# Mutating a nanobody against a Bacillales group-specific protein

The target is a group-specific protein from Bacillales, or possibly one domain of it.

Target sequence: MKFYIGSSFSNISQVRELAAFLKEQGFRQTYDWTSNSRAEDAEELRSIGEAEFAAVKEADFVVILLPAGKGSHIELGFALGFGKRVYLYAGEDLTDNPAEASTFYFLPQVIHLIGTFEELKKELIKRECRKESR

Starting nanobody: QVQLQESGGGLVQAGGSLRLSCAASGNTSIISSMGWYRQAPGKEREFVAAINKYGVTLYADSVKGRFTISRDNAKNTVYLQMNSLKPEDTAVYYCASDMGTYWGQGTQVTVSS

Here is the predicted structure of the unmutated complex.
């Protein structure tokens, strides 16, 4: 199973922690944008954008860690268009702050995971490691 | 922890209708959406329709206008009303939760010309 994680630059430590945890469980990360240097020109920006677009397309599931940046919201759109299941993580219920929520968070591809970061990790493994349980 | 049970498949003439049901049991509180995929012989499994706990629906283009997904929250059950059936709708129809996290056993739908 392959995964992509979107968030913001302020959440790099959580992204790396989740990625490491999922890799330890045998999942493969499609692209690690947290390892990128600052892009210095338009060609570098284009190259990164192409890699991120392809990585979302290749993923079996996508995780978005809120609060997330504009780039990750564009990636959410890609994931919705590709029909990917998307886990949307927040520390509090998204309906409590409708002015802060995107309408796209409520489409059928999006699964809300609300709670602590440790609860997120446990819930992801429970859902993605049990795909053959019936 | 989640079990999905399909019913309602069968043989029907082209132009006819069938209604599929999928009942969820077990730890149903973790389910955000339920829906249907189908697989014809020699083809990849394809998305058909989904509905989430807010009542928002999503349909594949090939079934839009002919199929309707609905839910009964009290029964943890979703329904797929299939109208104006065509031979190319012949497939095994699988109930799925959360865009393919848990799967049912499948129910055969055969549309004769």
């Amino acid at each position: 199973m392959k995964f992509y994680i979107g968030s913001s630059f302020s959440n790099i430590s959580q992204v790396r922690e989740l990625a490491a945890f999922l890799k330890e469980q045998g999942f493969r990360q499609t692209y690690d944008w947290t390892s990128n240097s600052r892009a210095e020109d338009a060609e570098e920006l284009r190259s990164i954008g192409e890699a991120e677009f392809a990585a979302v397309k290749e993923a079996d599931f996508v995780v978005i860690l809120l609060p997330a940046g504009k780039g990750s919201h564009i990636e959410l759109g890609f994931a919705l268009g590709f029909g990917k299941r998307v886990y949307l993580y927040a520390g509090e219920d998204l309906t409590d702050n409708p002015a802060e929520a995107s309408t796209f968070y409520f489409l059928p591809q999006v699964i809300h995971l609300i709670g602590t970061f440790e609860e997120l990790k446990k819930e992801l493994i429970k859902r993605e490691c049990r795909k053959e349980s019936r | 922890q989640v079990q999905l049970q399909e019913s309602g498949g069968g043989l029907v003439q082209a132009g006819g209708s069938l209604r599929l049901s999928c009942a969820a049991s077990g730890n149903t509180s973790i389910i955000s959406s339920m829906g249907w995929y189908r697989q014809a012989p020699g083809k990849e499994r394809e998305f058909v329709a989904a509905i989430n706990k807010y009542g928002v629906t999503l349909y594949a283009d090939s079934v839009k206008g002919r199929f309707t997904i609905s839910r009964d929250n009290a029964k943890n059950t979703v329904y797929l009303q299939m109208n104006s059936l065509k031979p190319e709708d012949t497939a095994v129809y699988y109930c799925a939760s959360d865009m393919g996290t848990y799967w049912g056993q499948g129910t055969q739908v055969t549309v004769s010309s």

Every structure and outcome here comes from a prediction of the interface, and none has been tested by experiment.

## Round 1: p.Ser32Tyr

The CDR1 mutation p.Ser32Tyr ranks worse than the starting design, which stays the incumbent. The binder's Ser32 rests against Ile111 on a target strand. Tyrosine spreads across Val110, Ile111 and His112 and hydrogen-bonds to the histidine. That looks like a gain, so the contacts alone do not explain the drop.

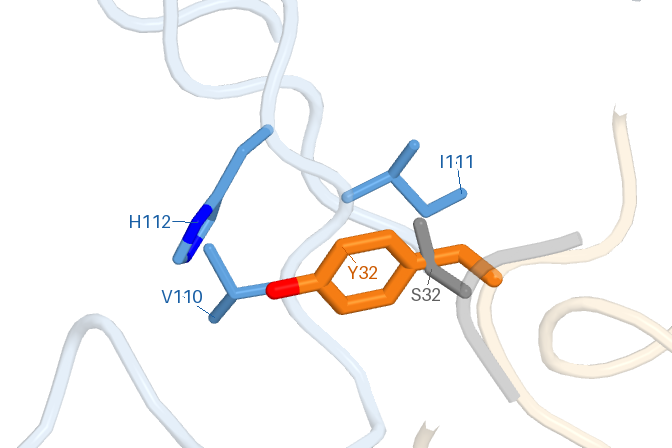
The p.Ser32Tyr site, with the old side chain in gray, the new one in orange, and target Val110, Ile111 and His112 in blue. Here and below, any dashes link polar atoms that lie close in one sampled model; the text goes by what most predictions agree on, which may be fewer bonds.

## Round 2: p.Ser32Gln

At the same position, p.Ser32Gln ranks better and becomes the incumbent. Glutamine keeps the contact with target Ile111, reaches His112 and hydrogen-bonds to its backbone. A slim, flexible amide may suit the exposed edge of this strand better than a short serine or a bulky ring.

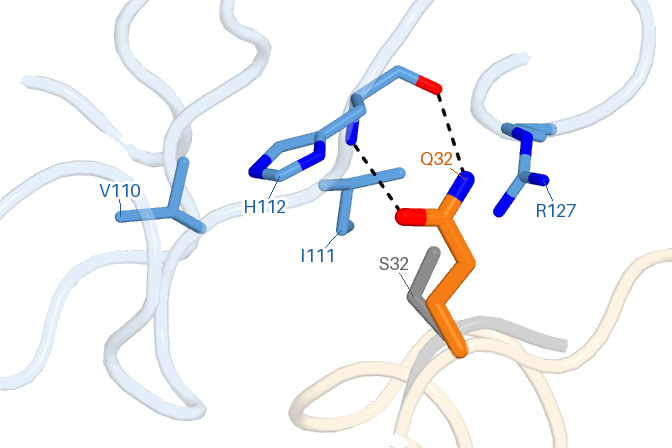
The p.Ser32Gln mutation beside target Val110, Ile111, His112 and Arg127.

## Round 3: p.Leu58Glu + p.Met99Phe

Together, p.Leu58Glu + p.Met99Phe are predicted to weaken binding, and the pair is dropped. In CDR2, Leu58 lies against Pro108 and Gln109 of a target loop, whereas glutamate keeps only the proline. In CDR3, phenylalanine retains methionine's contacts with those same residues but loses target Arg85. This round cannot separate the effects of the two losses.

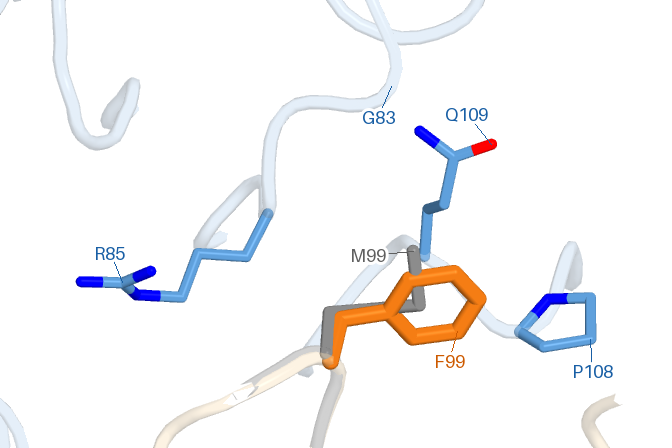
The p.Met99Phe mutation with target Gly83, Arg85, Pro108 and Gln109.

## Round 4: p.Ala50His

With p.Ala50His in CDR2, the modelled interface deteriorates sharply. Ala50 only grazes target Pro108, and the histidine variant cannot be placed reliably on the target. There may be too little room for a ring beside this loop, though no trustworthy structure confirms that. Alanine stays.

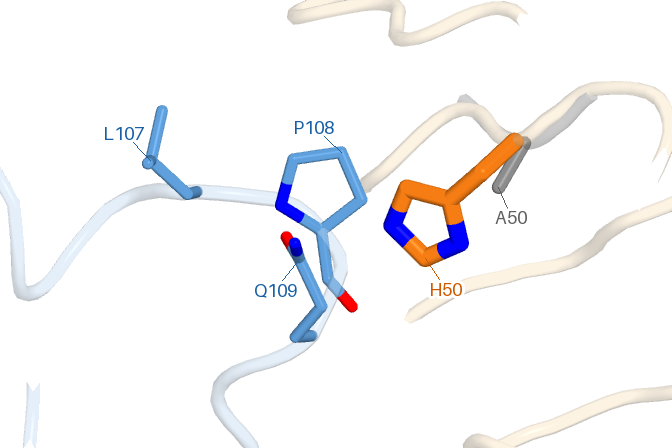
The p.Ala50His variant laid onto the earlier design's pose, near target Leu107, Pro108 and Gln109.

## Round 5: p.Met99Phe + p.Tyr102Ile

Predicted affinity is higher with the CDR3 pair p.Met99Phe + p.Tyr102Ile, and both are carried forward. Phe99 preserves methionine's contacts with target Arg85, Pro108 and Gln109, and its backbone gains a hydrogen bond to Arg85. Tyr102 has no consistent partner, while Ile102 brushes target Arg130.

Neither mutation can take sole credit. Phe99 also appears in round 3, where it loses Arg85, so its fit seems to depend on what changes alongside it.

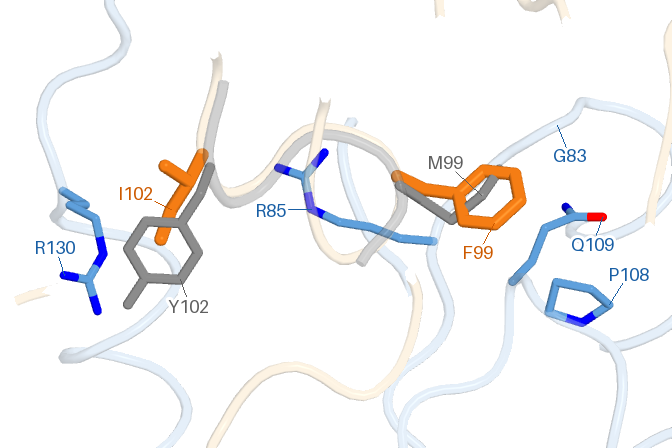
The p.Met99Phe + p.Tyr102Ile pair with target Arg85, Pro108, Gln109 and Arg130.

## Round 6: p.Tyr54Leu + p.Val56Leu

The CDR2 pair p.Tyr54Leu + p.Val56Leu ranks far worse and is discarded. In the incumbent, Tyr54 lies against target Phe106 and His112 and hydrogen-bonds to the latter, while Val56 meets Pro108. The variant has no dependable binding geometry. Removing the aromatic ring and its hydroxyl, enlarging the residue at 56, or both could be responsible.

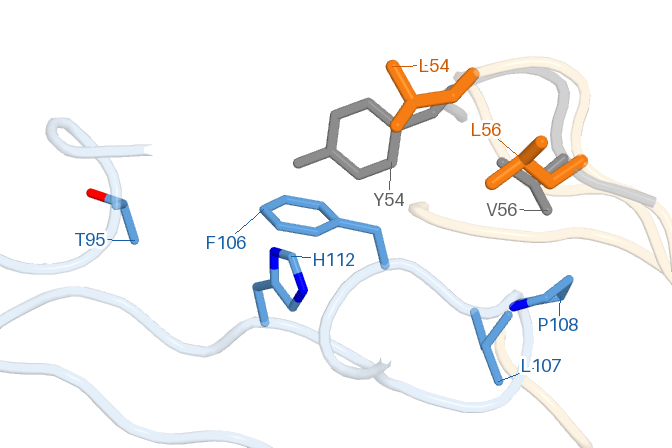
The p.Tyr54Leu + p.Val56Leu pair near target Phe106, Pro108 and His112.

## Round 7: p.Tyr54Trp

The ranking is essentially unchanged by p.Tyr54Trp, so the incumbent keeps tyrosine. Tryptophan still covers target Phe106 and His112 but lacks the hydrogen bond to His112. This suggests that aromatic packing matters more here than that bond, or that the larger ring makes up for its loss.

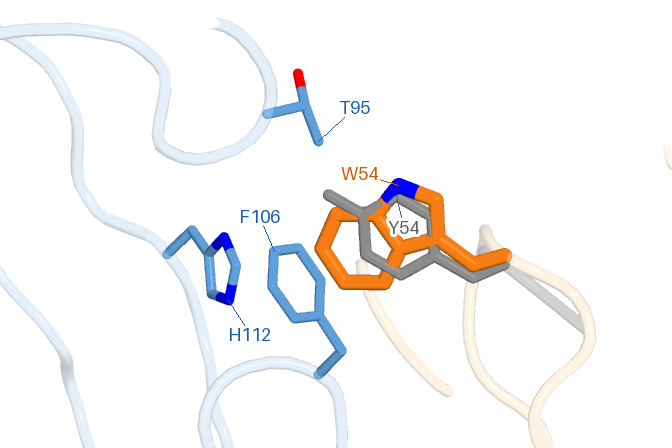
The p.Tyr54Trp mutation among target Thr95, Phe106 and His112.

## Round 8: p.Val56Tyr

Predicted affinity is much lower with p.Val56Tyr, and valine is retained. The binder's Val56 sits against target Pro108, whereas tyrosine contacts Phe106 instead. A compact, branched side chain is a natural nonpolar partner for a proline ring, and tyrosine may be too long to settle in the same spot.

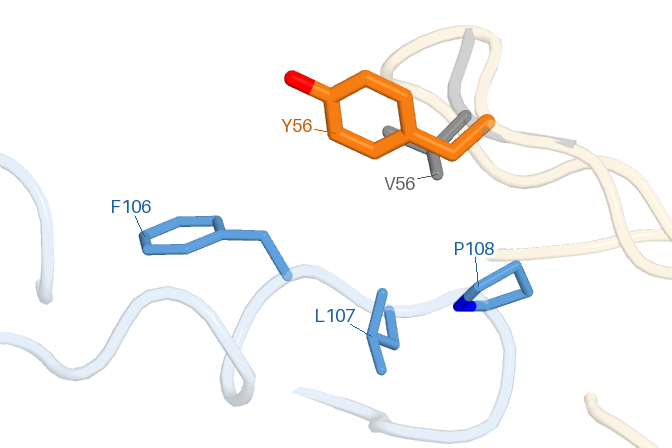
The p.Val56Tyr mutation beside target Phe106, Leu107 and Pro108.

## Round 9: p.Ser33Lys

Back in CDR1, p.Ser33Lys is predicted to weaken binding greatly. Ser33 hydrogen-bonds to the backbone of target Pro108, and with lysine no reliable complex emerges. A small hydroxyl can bond to a backbone at close quarters, where a long, charged side chain probably cannot fit. Serine remains.

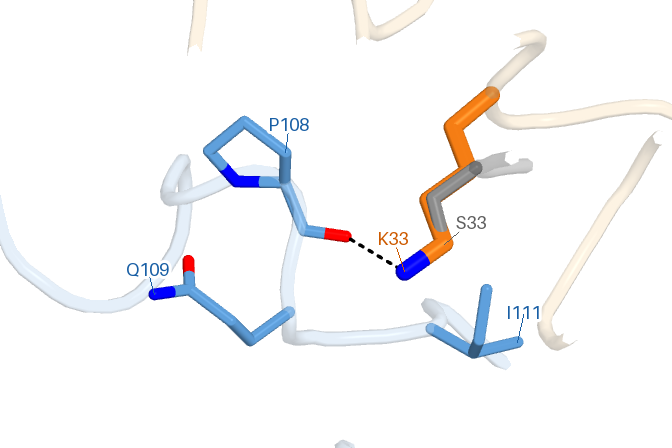
The p.Ser33Lys mutation with target Pro108, Gln109 and Ile111.

## Round 10: p.Val56Phe + p.Gly100Leu

Combining p.Val56Phe + p.Gly100Leu makes the modelled interface deteriorate badly, and neither is kept. Like tyrosine before it, Phe56 trades target Pro108 for Phe106. In CDR3, Gly100 skims target Arg85, while leucine makes only a faint contact with Lys131. The neighbouring binder residue Phe99 also loses its backbone hydrogen bond to Arg85.

Round 8 makes the ring at 56 a suspect, but replacing a flexible glycine may disturb CDR3 as well.

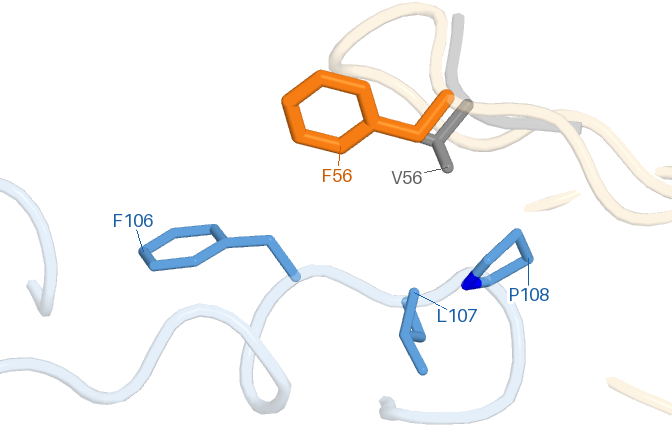
The p.Val56Phe mutation near target Phe106, Leu107 and Pro108.

## Round 11: p.Gln32Glu

The p.Gln32Glu variant ranks far worse, leaving glutamine in place. Glutamate still touches target Ile111 but loses both the packing against His112 and the hydrogen bond to its backbone. The two side chains have nearly the same shape, yet a carboxylate cannot donate a hydrogen bond as an amide can. The missing donor, perhaps with the cost of burying a charge, is a likely explanation.

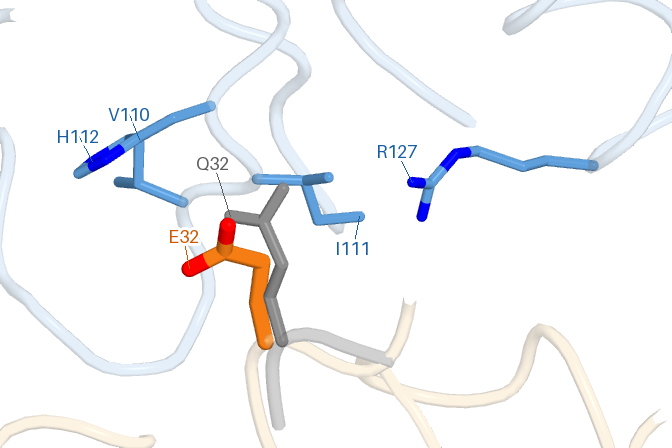
The p.Gln32Glu mutation alongside target Val110, Ile111, His112 and Arg127.

## Round 12: p.Leu58Phe

In CDR2, p.Leu58Phe gives much lower predicted affinity and is set aside. The incumbent's Leu58 is only in glancing contact with target Pro108 and Gln109, while phenylalanine presses more fully against Pro108. These contacts offer no clear reason for so large a decline.

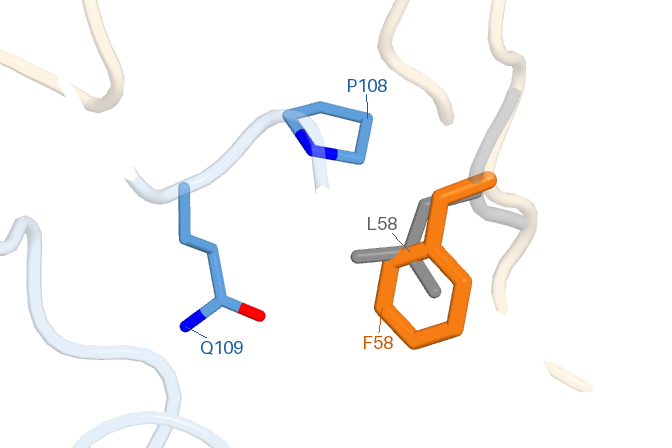
The p.Leu58Phe mutation next to target Pro108 and Gln109.

## Round 13: p.Thr101Val

The modelled interface improves with p.Thr101Val in CDR3, making this variant the incumbent. Thr101 leans on target Arg85, and valine adds Arg127, which sits in a helix. Swapping a hydroxyl for a methyl preserves the shape and may better suit the hydrocarbon stems of these arginines. The gain comes even though the binder's Asp98 loses its salt bridge to Arg127.

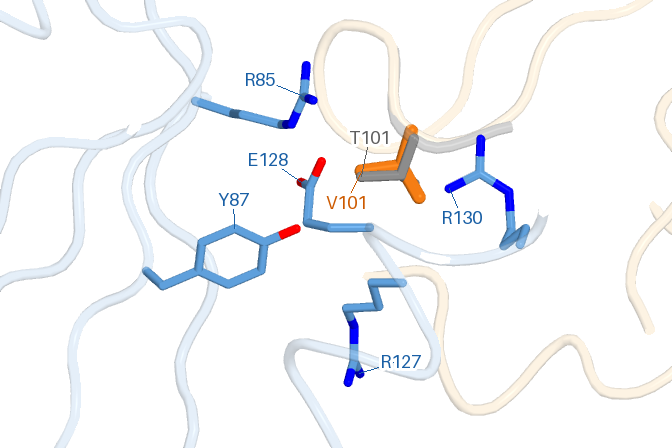
The p.Thr101Val mutation among target Arg85, Tyr87, Arg127, Glu128 and Arg130.

## Round 14: p.Gln32Thr + p.Val101Tyr

With p.Gln32Thr + p.Val101Tyr, the design ranks far worse and the incumbent stands. Thr32 reproduces glutamine's contacts, including the hydrogen bond to the backbone of target His112. Tyr101 keeps target Arg127 but exchanges Arg85 for Arg130.

The whole nanobody also shifts. Its Tyr54 meets target Thr95 and its Asp98 regains the salt bridge, while Phe99 loses both its packing and its hydrogen bond with Arg85. That pattern points toward the bulky tyrosine, although neither mutation is tested alone.

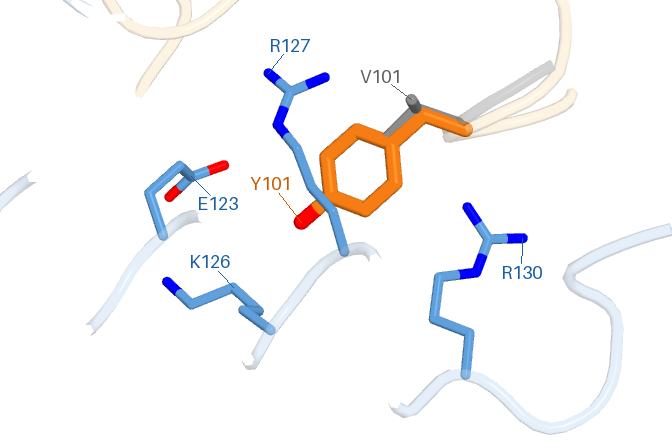
The p.Val101Tyr site, with the old binder laid onto the new pose, near target Glu123, Lys126, Arg127 and Arg130.

## Round 15: p.Phe99Asn

The mutation p.Phe99Asn is predicted to weaken binding substantially and is not adopted. Asparagine retains the interactions with target Arg85 and Gln109 and adds hydrogen bonds to the backbones of Gly83 and Lys84, but lets go of Pro108. Elsewhere, binder Ser33 and Leu58 settle against target Pro108 and Gln109, respectively. Apparently these gains cannot replace a nonpolar side chain spanning the two target loops.

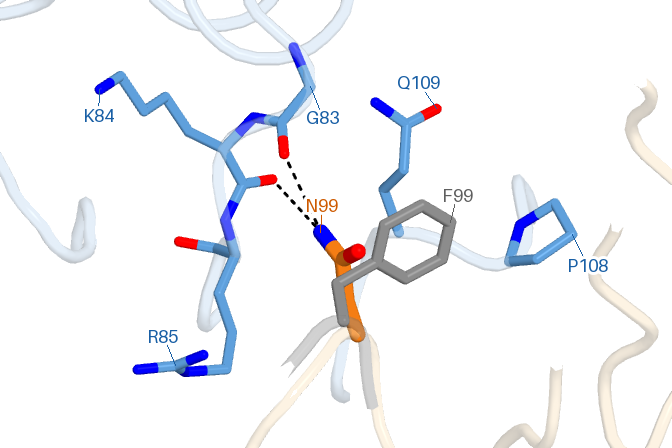
The p.Phe99Asn mutation with target Gly83, Lys84, Arg85, Pro108 and Gln109.

## Round 16: p.Phe99Trp

Predicted affinity is lower with p.Phe99Trp, so phenylalanine stays. Tryptophan still lies against target Arg85, Pro108 and Gln109, and binder Asp98 recovers its salt bridge to Arg127. However, the backbone hydrogen bond to Arg85 gives way to a bond with the backbone of target Gly83. The larger ring may nudge CDR3 out of position, while its retained packing could explain why the setback is milder than with asparagine.

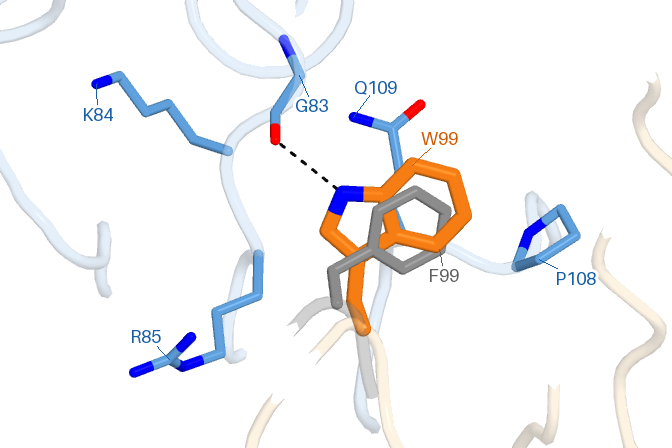
The p.Phe99Trp mutation beside target Gly83, Lys84, Arg85, Pro108 and Gln109.

## Round 17: p.Ala50Ile + p.Tyr54Trp

The modelled interface deteriorates steeply with p.Ala50Ile + p.Tyr54Trp, and both are dropped. Isoleucine makes firm contact with target Pro108, which alanine scarcely reaches. Trp54 again covers target Phe106 and His112 without tyrosine's hydrogen bond. The binder's Phe99 leaves Pro108 and picks up Gly83 and Lys84, and the Asp98 salt bridge returns.

Since p.Tyr54Trp alone is neutral in an earlier incumbent, Ile50 is the likelier cause, perhaps by crowding Phe99 off the proline. A shortage of space would fit the histidine result too.

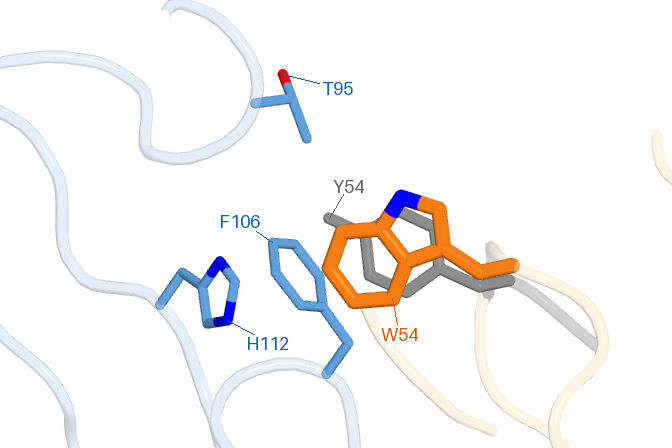
The p.Tyr54Trp mutation near target Thr95, Phe106 and His112.

## Round 18: p.Asn52Thr

The CDR2 mutation p.Asn52Thr ranks far worse, and asparagine is kept. Asn52 hydrogen-bonds to the backbone of target Phe106 and rests against Pro108. The threonine variant yields no credible placement to inspect, but its shorter, branched side chain may be unable to reach that backbone.

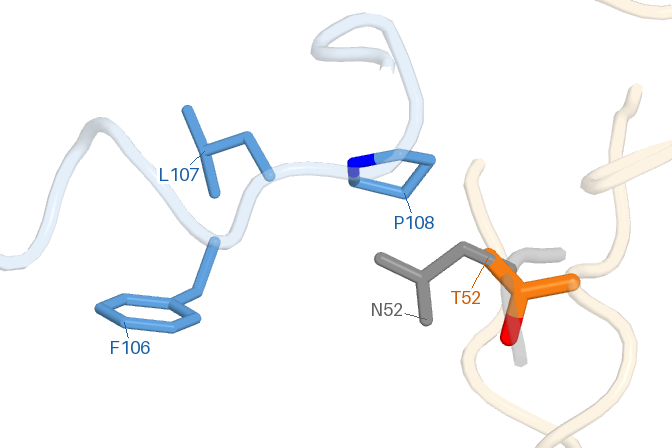
The p.Asn52Thr mutation with target Phe106, Leu107 and Pro108.

## The final design: p.Ser32Gln + p.Met99Phe + p.Thr101Val + p.Tyr102Ile

The best design is the incumbent from round 13. It ranks far better than the starting nanobody, and its interface is predicted with moderate confidence.

Final sequence: QVQLQESGGGLVQAGGSLRLSCAASGNTSIIQSMGWYRQAPGKEREFVAAINKYGVTLYADSVKGRFTISRDNAKNTVYLQMNSLKPEDTAVYYCASDFGVIWGQGTQVTVSS

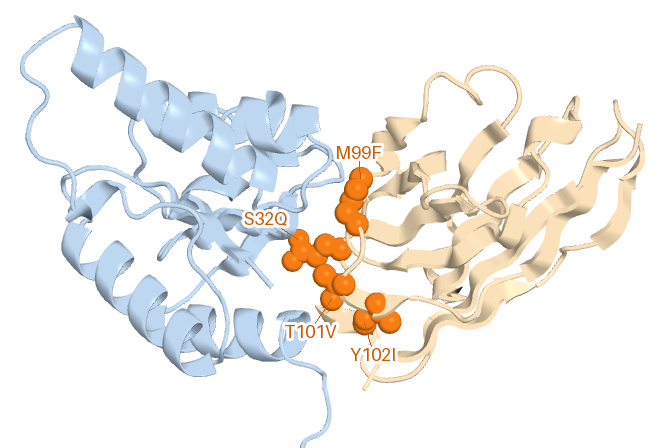
The final complex, with the target in pale blue, the binder in pale orange and the side chains that differ from the start as orange spheres.

## What this target wants from a binder

The predictions favor a close fit around the target loop from Phe106 to Gln109. Small polar side chains, the binder's Ser33 and Asn52, bond to its backbone, and compact Val56 covers Pro108. Position 54 suits an aromatic ring against target Phe106 and His112, with tyrosine and tryptophan about equal. Along the adjoining strand, the preferred residue at 32 is glutamine, a neutral hydrogen-bond donor that reaches the backbone of His112.

In CDR3, the favored side chains are nonpolar and moderate in size. Phe99 spans target Arg85, Pro108 and Gln109 while its backbone bonds to Arg85, and Val101 lies against Arg85 and Arg127. Ile102 meets target Arg130, though its own contribution is untested. So are those of the binder's Ile30, whose backbone bonds to Arg127, and Asp98, which rests on Ile111.

The predictions argue against extra bulk near Pro108 at binder positions 33, 50, 56 and 58, against threonine at 52, against glutamate or tyrosine at 32, and against asparagine or tryptophan at 99. They also give little reason to chase polar contacts for their own sake: several lower-ranking variants add hydrogen bonds or restore the Asp98 salt bridge, which the best design does without.